# Design review: a nanobody against a VOC domain-containing protein

The starting design is a 125-residue nanobody (VHH) that sits against its target, a VOC domain-containing protein, using all three CDR loops. Every structure and outcome here is a computed prediction, and no binding measurement is involved.

Target: MILGVDHVQITIPKGAEEEGKSFYCDILGLKEVEKPDSLKGRGGFWLEAGSLQVHVGTEEGFDRLSTKAHVAYQVEDISFWRDRLSENKIEIFDSVPIPGFERFEFRDPFGNRVEMIQEIK

Starting design: QVQLVESGGGVVQTGDSLMLSCTVSGHTFDVVQMGWFRQTPRKQREFVAAITVRFNYKIYGNSVKGRFTVSRDNAKNMVYLRMNSLKPEDTAVYFCAVAGILPFNQIDEKKYDYWGQGTQVTVSS

Predicted structure:
Amino acid sequence: MILGVDHVQITIPKGAEEEGKSFYCDILGLKEVEKPDSLKGRGGFWLEAGSLQVHVGTEEGFDRLSTKAHVAYQVEDISFWRDRLSENKIEIFDSVPIPGFERFEFRDPFGNRVEMIQEIK
Amino acid sequence: QVQLVESGGGVVQTGDSLMLSCTVSGHTFDVVQMGWFRQTPRKQREFVAAITVRFNYKIYGNSVKGRFTVSRDNAKNMVYLRMNSLKPEDTAVYFCAVAGILPFNQIDEKKYDYWGQGTQVTVSS
């Protein structure tokens, strides 16, 4: 029986770890978690996002413009995140509505599609 | 209040290399992405390449990937396009452009706020 999702992986260019942490930790507020010793030599970094982890790996040559793949983050206050992203000069794209939710998409500085979503009660 | 000046265009032969430069001046600390587009008389402007200012992330159009390289000099607010293995299909007017907001659609010309006048590149058979 599948019990759930343990983590998701995204990638950034090789050598972009400091820039990646500046975005995902400082701007998005995700907490970095320590990688196991056996994996520390591979580049990248790991983040905590609620009960899941986001693993940020590195790779070259990936065409982020040709894919719709993305991570969607549940947020507590989507209006706060609209403002924070705009303050950081990032365009918000309002996706096709999902009834009962507010959501939007944007690009991280490496071209990854990212979504933020909030259930409206 | 951003001015862009392209240089380095010219006439070259198939297989040659050429480097375009773009100097960005004026109110430049608001610029977050610098890009290159090209235009032939019979087609819409085509996205060629872009580079983010803060994170140096590079984006390429499919027709130039592997042949062209975008780069920049942060201290001088310059962006470059090194074009290798040129083909007649690369013949176009090449435009430098900049954006003040990181676009969701990074290849959409409408997301770029300031444009240069263009420089002609002609690749002979």
């Amino acid at each position: 029986m599948i019990l759930g999702v343990d983590h998701v992986q995204i990638t950034i260019p090789k050598g972009a770890e400091e820039e990646g942490k500046s975005f995902y930790c400082d701007i998005l507020g995700l907490k970095e978690v320590e990688k196991p010793d056996s994996l520390k030599g591979r580049g990248g970094f790991w983040l905590e996002a609620g009960s899941l982890q986001v693993h940020v790996g590195t790779e070259e040559g990936f065409d982020r413009l040709s894919t719709k793949a993305h991570v969607a983050y549940q947020v507590e206050d989507i209006s706060f995140w609209r403002d924070r992203l705009s303050e950081n000069k990032i365009e918000i794209f309002d996706s096709v509505p999902i009834p009962g939710f507010e959501r939007f998409e944007f690009r991280d500085p490496f071209g990854n599609r990212v979504e933020m979503i909030q259930e409206i009660k | 209040q951003v001015q862009l000046v392209e240089s380095g265009g010219g006439v070259v032969q198939t297989g040659d290399s050429l480097m375009l430069s773009c100097t960005v001046s004026g109110h430049t600390f608001d610029v977050v992405q610098m890009g290159w587009f090209r235009q032939t008389p019979r087609k819409q402007r085509e996205f060629v390449a872009a580079i983010t200012v803060r994170f140096n992330y590079k984006i390429y159009g499919n027709s130039v990937k592997g042949r062209f390289t975008v780069s920049r000099d942060n201290a001088k607010n310059m962006v470059y396009l090194r074009m290798n293995s040129l083909k007649p299909e690369d013949t176009a007017v090449y435009f430098c452009a900049v954006a003040g907001i990181l676009p969701f659609n990074q290849i959409d010309e409408k997301k770029y706020d300031y444009w240069g006048q263009g420089t002609q590149v002609t690749v002979s058979s």

In CDR1, D30 forms a salt bridge with target K89, which V32 also touches. CDR2 rests F55 and Y57 against the target loop at P109 and F110, and I59 against target L65. In CDR3, L102 pairs its backbone with target K89 and E91, F104 lies against target F93, and K111 forms a salt bridge with target E91. Framework K65 pairs with target D63.

Each trial mutates the best design so far, called the reference, and is judged against it. Residues belong to the binder unless marked as the target's.

## Trial 1: F55R and F104Q

F55 touches target E19, P109 and F110, while the F104 ring meets target F93, E105, F106 and R113. Replacing both is predicted to be very damaging. The variant cannot be placed reliably, possibly because polar side chains cover these partly nonpolar patches poorly.

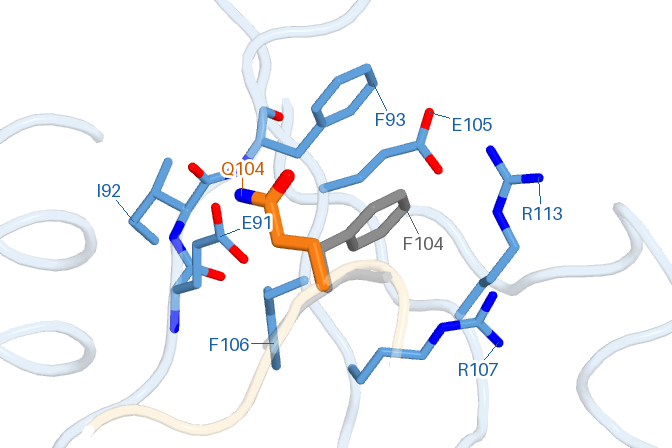
F104Q, overlaid on the reference pose near target E91, F93 and R107, with the old side chain gray, the new one orange and target residues blue. These views use one predicted model apiece and draw its polar contacts as dashes; the text goes by what most predictions agree on, which may be fewer bonds.

## Trial 2: F55N and Y57V

Both rings lie against target P109 and F110, and Y57 also reaches target P13 and hydrogen-bonds to the target F110 backbone. The variant is expected to be a much weaker binder. No dependable pose emerges, and the smaller side chains may leave CDR2 with too little contact surface.

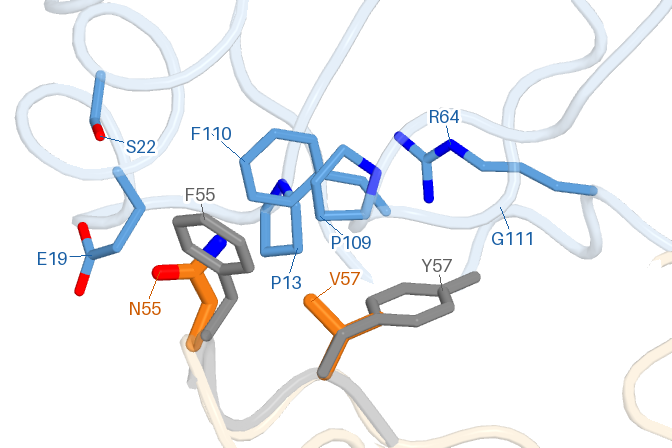
Y57V and F55N, overlaid on the reference pose near target P13, E19, P109 and F110.

## Trial 3: F29D, I101T and Q106R

F29 in CDR1 grazes target K89. In CDR3, I101 rests on target I90 and E91, and Q106 skims target L65, R107 and G111. Together the mutations are predicted to be advantageous, and they are carried forward.

R106 lies along target L65 and hydrogen-bonds to the backbone of target R107, D108 and P109. D29 has no lasting contact, and T101 only light ones. Arginine suits a cluster of backbone carbonyls, a plausible source of the gain, although no mutation is isolated.

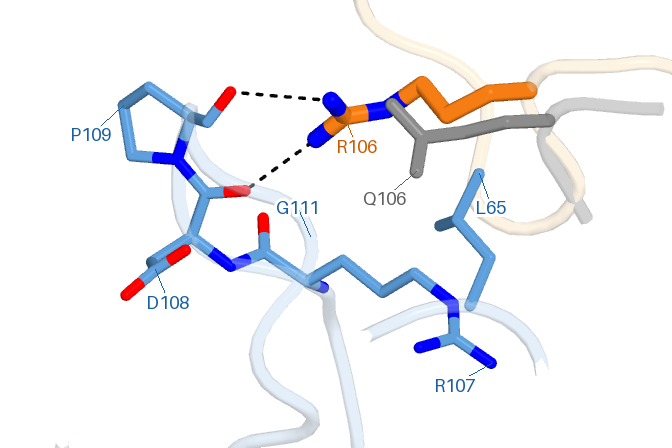
Q106R with target L65, R107, D108 and P109.

## Trial 4: T52M, F55I and I59W

In CDR2, T52 brushes target P109, F55 now touches target E19, F23 and P109, and I59 meets target L65. This set is expected to hurt badly.

M52 contacts target P109 and W59 adds target F110, but I55 misses target F23 and P109. Y57 also loses target P109 and its bond to the target F110 backbone. The redistributed bulk may unseat the loop.

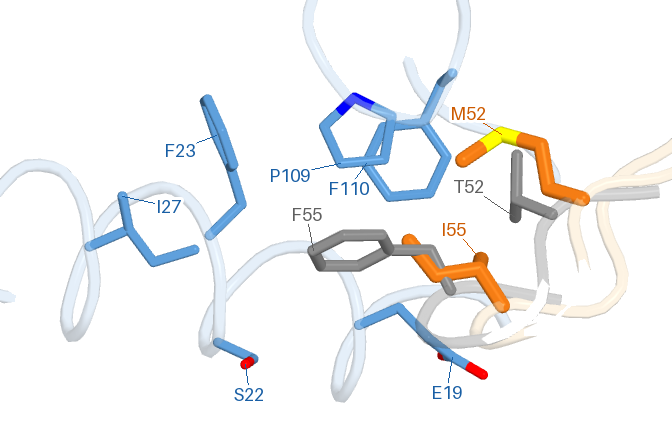
F55I and T52M with target E19, F23, P109 and F110.

## Trial 5: G100P and I107Y

These CDR3 positions offer little contact: G100 just reaches target K89, and I107 has no consistent partner. A stronger binder is expected, and it becomes the reference.

Y107 settles against target L65, while P100 remains peripheral. Elsewhere, D29 gains a backbone hydrogen bond to target K89. The ring may bury more of the target leucine and the proline may stiffen CDR3, but their contributions cannot be separated.

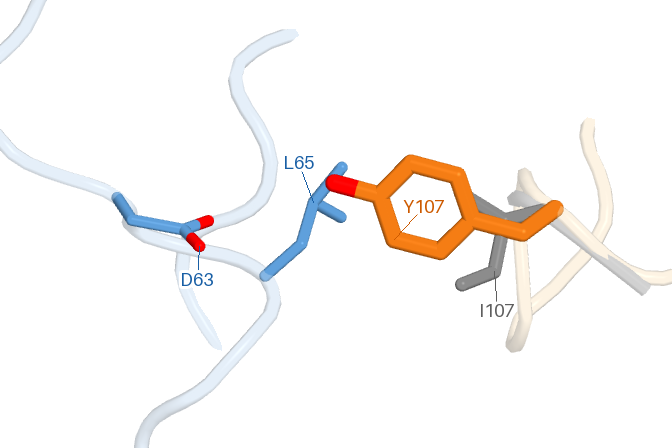
I107Y with target D63 and L65.

## Trial 6: D29Q and Y57I

D29 bonds through its backbone to target K89. Y57 touches target P13, P109 and F110 and bonds to the last one's backbone. The pair is predicted to be tolerated, with no gain, so the reference stays.

Q29 keeps its bond, as expected of a main-chain interaction. I57 retains only its contact with target F110, which suggests that the tyrosine's hydrogen bond is dispensable here.

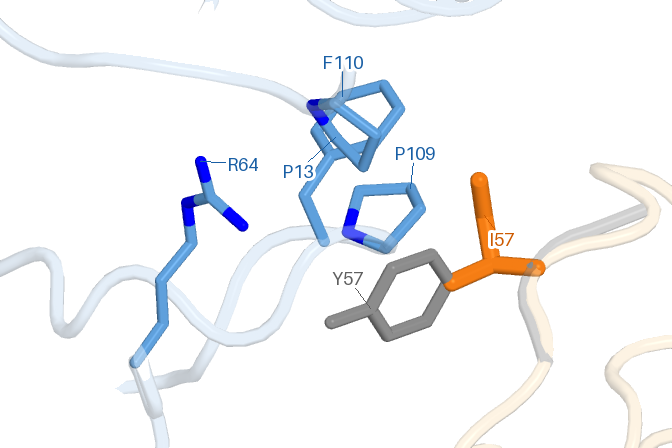
Y57I with target P13, P109 and F110.

## Trial 7: L102Y, F104D and R106F

L102 rests on target I90, F104 covers the patch around target F93, and R106 bonds to the target backbone from R107 to P109. The combination is predicted to be severely damaging.

Y102 preserves the leucine's contacts, but F106 loses the arginine's hydrogen bonds and D104 puts a negative charge near target E91. Repulsion and lost bonds are both likely costs, and the bulk of Y102 may add another.

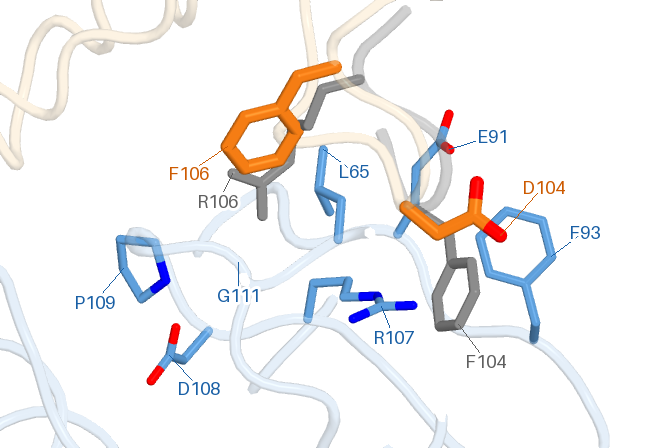
F104D and R106F with target L65, E91, F93 and R107.

## Trial 8: V31I and F104A

V31 in CDR1 has no regular target contact, whereas F104 touches target F93, E105, F106, R107 and R113. These mutations are expected to hurt.

A104 keeps only target F93 and a backbone bond to target E91, and D29 loses its bond to target K89. The smaller contact area could matter, but so could a disturbance of CDR1 by I31.

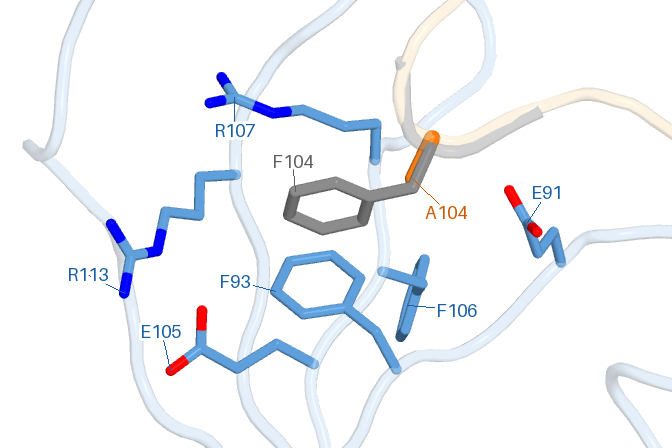
F104A with target E91, F93, F106 and R113.

## Trial 9: P100L, T101I and F104L

P100 and T101 lightly touch target K89, T101 also grazes target E91, and F104 spans the target F93 patch. Predicted binding is essentially unchanged, and the mutations are not kept.

L100 stays marginal, I101 meets target I90 and E91, and L104 touches target E91, F93 and F106. Leucine may be an adequate substitute for the ring, or the gains at 101 may offset a loss.

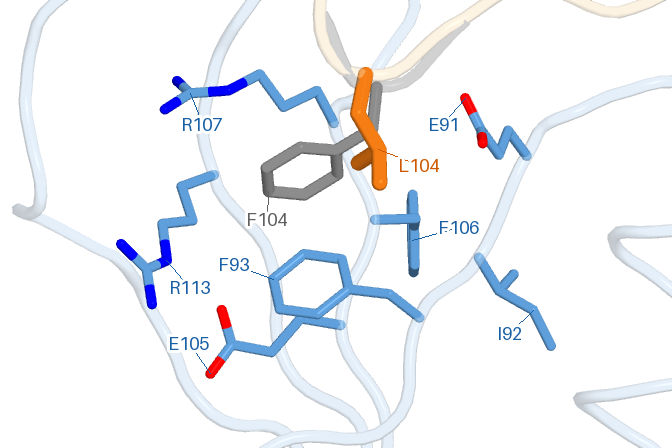
F104L with target E91, F93 and F106.

## Trial 10: M34A and F104A

M34 in CDR1 makes no sustained target contact, and F104 still lies over target F93 and its neighbors. This pair is expected to help, and both mutations enter the reference.

A34 does not engage the target, and A104 makes the same contacts as in trial 8. This time D29 keeps its bond, and Y107 gains a hydrogen bond to target D63. Since both trials share a reference and F104A, the difference points to the CDR1 mutations, perhaps acting through loop shape. The F104 ring appears not to be essential.

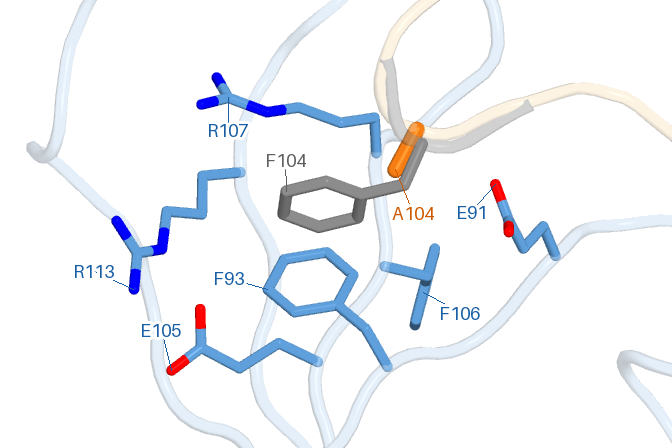
F104A with target F93, E105, F106 and R107.

## Trial 11: T52I, R106W and K111F

T52 skims target P109, R106 bonds to the target backbone, and K111 forms the salt bridge with target E91. A far weaker binder is expected.

Each new side chain finds contact: I52 with target P109, W106 with target L65, F110 and G111, and F111 with target E91. However, the arginine's hydrogen bonds and the salt bridge disappear, as does the A104 backbone bond. Nonpolar contact probably cannot compensate for these polar pairings.

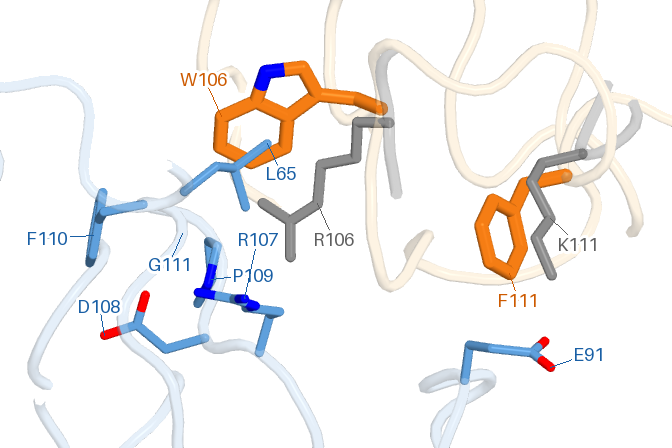
R106W and K111F with target L65, E91, D108 and F110.

## Trial 12: D29N and R54S

D29 holds its backbone bond to target K89, and R54 in CDR2 hydrogen-bonds to target N88. The changes are predicted to be tolerated, leaving the reference in place.

N29 preserves the backbone bond, while S54 gives up target N88 and only brushes target E19. The arginine's bond therefore seems to contribute little.

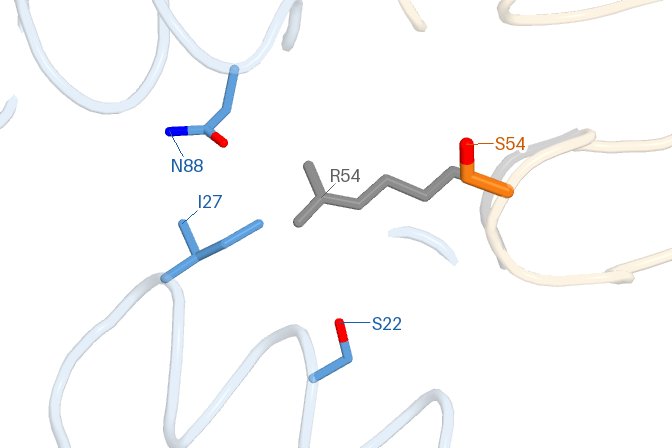
R54S with target S22, I27 and N88.

## Trial 13: L102Y and Y107W

L102 sits on target I90 while pairing with the backbone of target K89 and E91. Y107 touches target L65 and bonds to target D63. Enlarging both is expected to hurt greatly.

The complex has no trustworthy pose, so the new contacts are unknown. Crowding beside the backbone pairing and loss of the Y107 hydroxyl are possible causes.

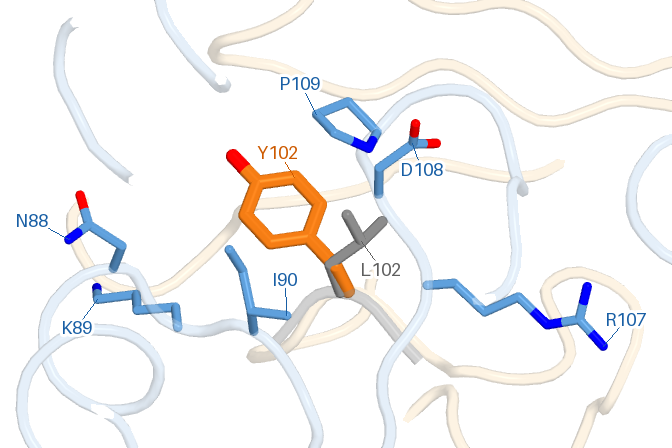
L102Y, overlaid on the reference pose near target K89, I90 and P109.

## Trial 14: F55R and Y57H

F55 nestles among target E19, S22, F23 and P109, and Y57 covers target P13, P109 and F110. These replacements are predicted to be highly damaging.

As in the other trials with a polar residue at 55, the binder finds no convincing placement. This suggests a need for nonpolar surface there, even with acidic target E19 nearby, though H57 may share responsibility.

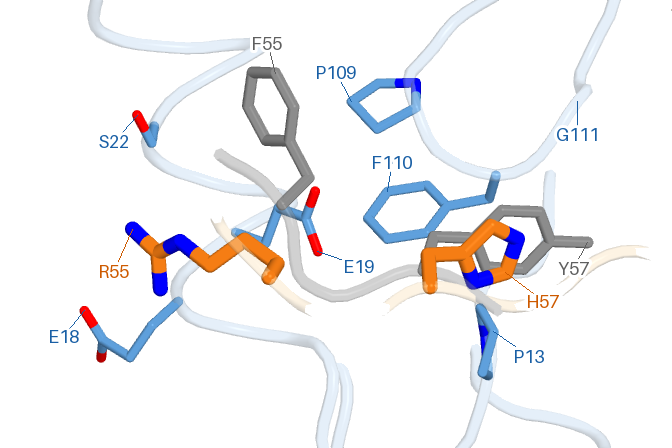
Y57H and F55R, overlaid on the reference pose near target P13, E19, P109 and F110.

## Trial 15: D29E and F55L

D29 bonds to target K89, and F55 spans from the target helix at S22 and F23 to target P109. The result is expected to be a much weaker binder.

E29 loses the backbone bond. L55 touches target E19, P109 and F110 but misses target S22 and F23. Trial 9 loses the bond at 29 without net harm, so the likelier explanation is that leucine fills this site less well than a flat ring.

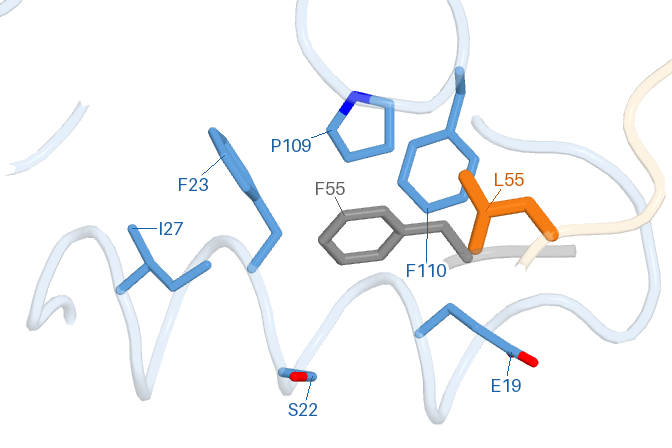
F55L with target E19, S22, F23 and P109.

## Trial 16: T52F and Y57V

T52 lies at the edge of target P109, which Y57 contacts along with target P13 and F110. The pair is predicted to be damaging.

F52 presses against target P109, V57 loses target P13 and the backbone hydrogen bond, and the D30 salt bridge to target K89 breaks. Because isoleucine at 57 is tolerated with similar losses, bulk at 52 is a reasonable suspect, although valine may simply be too small.

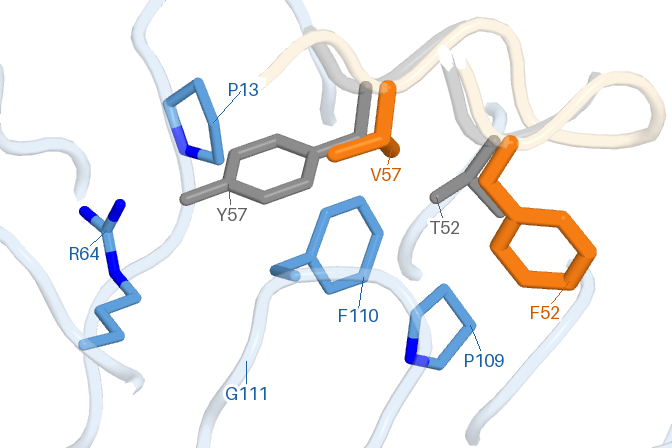
Y57V and T52F with target P13, P109 and F110.

## Trial 17: Y57F and L102F

Y57 bonds to the target F110 backbone, and the L102 side chain rests on target I90. Phenylalanine at both positions is expected to hurt severely.

F57 keeps the ring contacts without the hydrogen bond. F102 keeps the backbone pairing and extends to target D108 and P109. Meanwhile R106 loses its bond to target R107, I59 leaves target L65, and the D30 salt bridge breaks. Given trial 6, the missing hydroxyl seems insufficient to explain this, and F102 may intrude on the site that R106 uses.

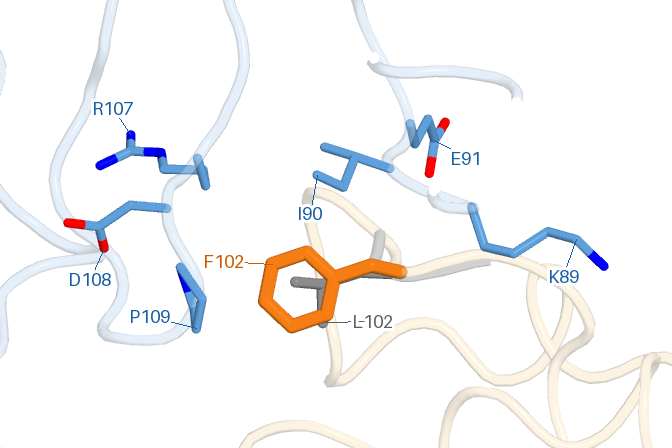
L102F with target I90, R107, D108 and P109.

## The resulting design

The best design overall comes from trial 10 and carries F29D, M34A, G100P, I101T, F104A, Q106R and I107Y. It is expected to be a far stronger binder than the starting design, and its interface is predicted with confidence.

Final design: QVQLVESGGGVVQTGDSLMLSCTVSGHTDDVVQAGWFRQTPRKQREFVAAITVRFNYKIYGNSVKGRFTVSRDNAKNMVYLRMNSLKPEDTAVYFCAVAPTLPANRYDEKKYDYWGQGTQVTVSS

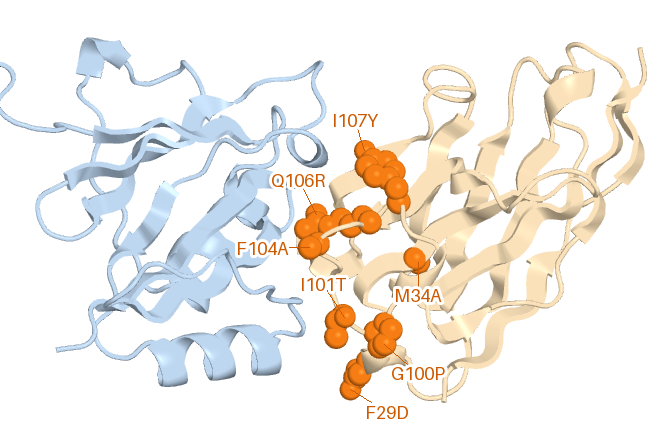
The final complex, with the target pale blue, the binder pale orange and side chains that differ from the start as orange spheres.

## What this target wants from a binder

Every trial combines mutations, so preferences at single positions remain inferences. In CDR2, the predictions favor phenylalanine at 55, between the target helix and target P109. Tyrosine suits 57, though isoleucine is tolerated, and 54 accepts serine.

In CDR3, they favor leucine at 102, with its backbone paired to target K89 and E91. They also favor arginine at 106 to donate hydrogen bonds to the target backbone, and tyrosine at 107 to cover target L65 and reach target D63. D30 and K111 supply charges complementary to target K89 and E91. Position 104 can hold a smaller nonpolar residue, with alanine favored alongside M34A but not alongside V31I.

The predictions argue against polar or aliphatic replacements at 55, aromatics at 102 or 106, larger residues at 52, and an acid at 104 near target E91. Added bulk is disfavored when it comes at the cost of the R106 hydrogen bonds or the salt bridges, even where it creates new contacts.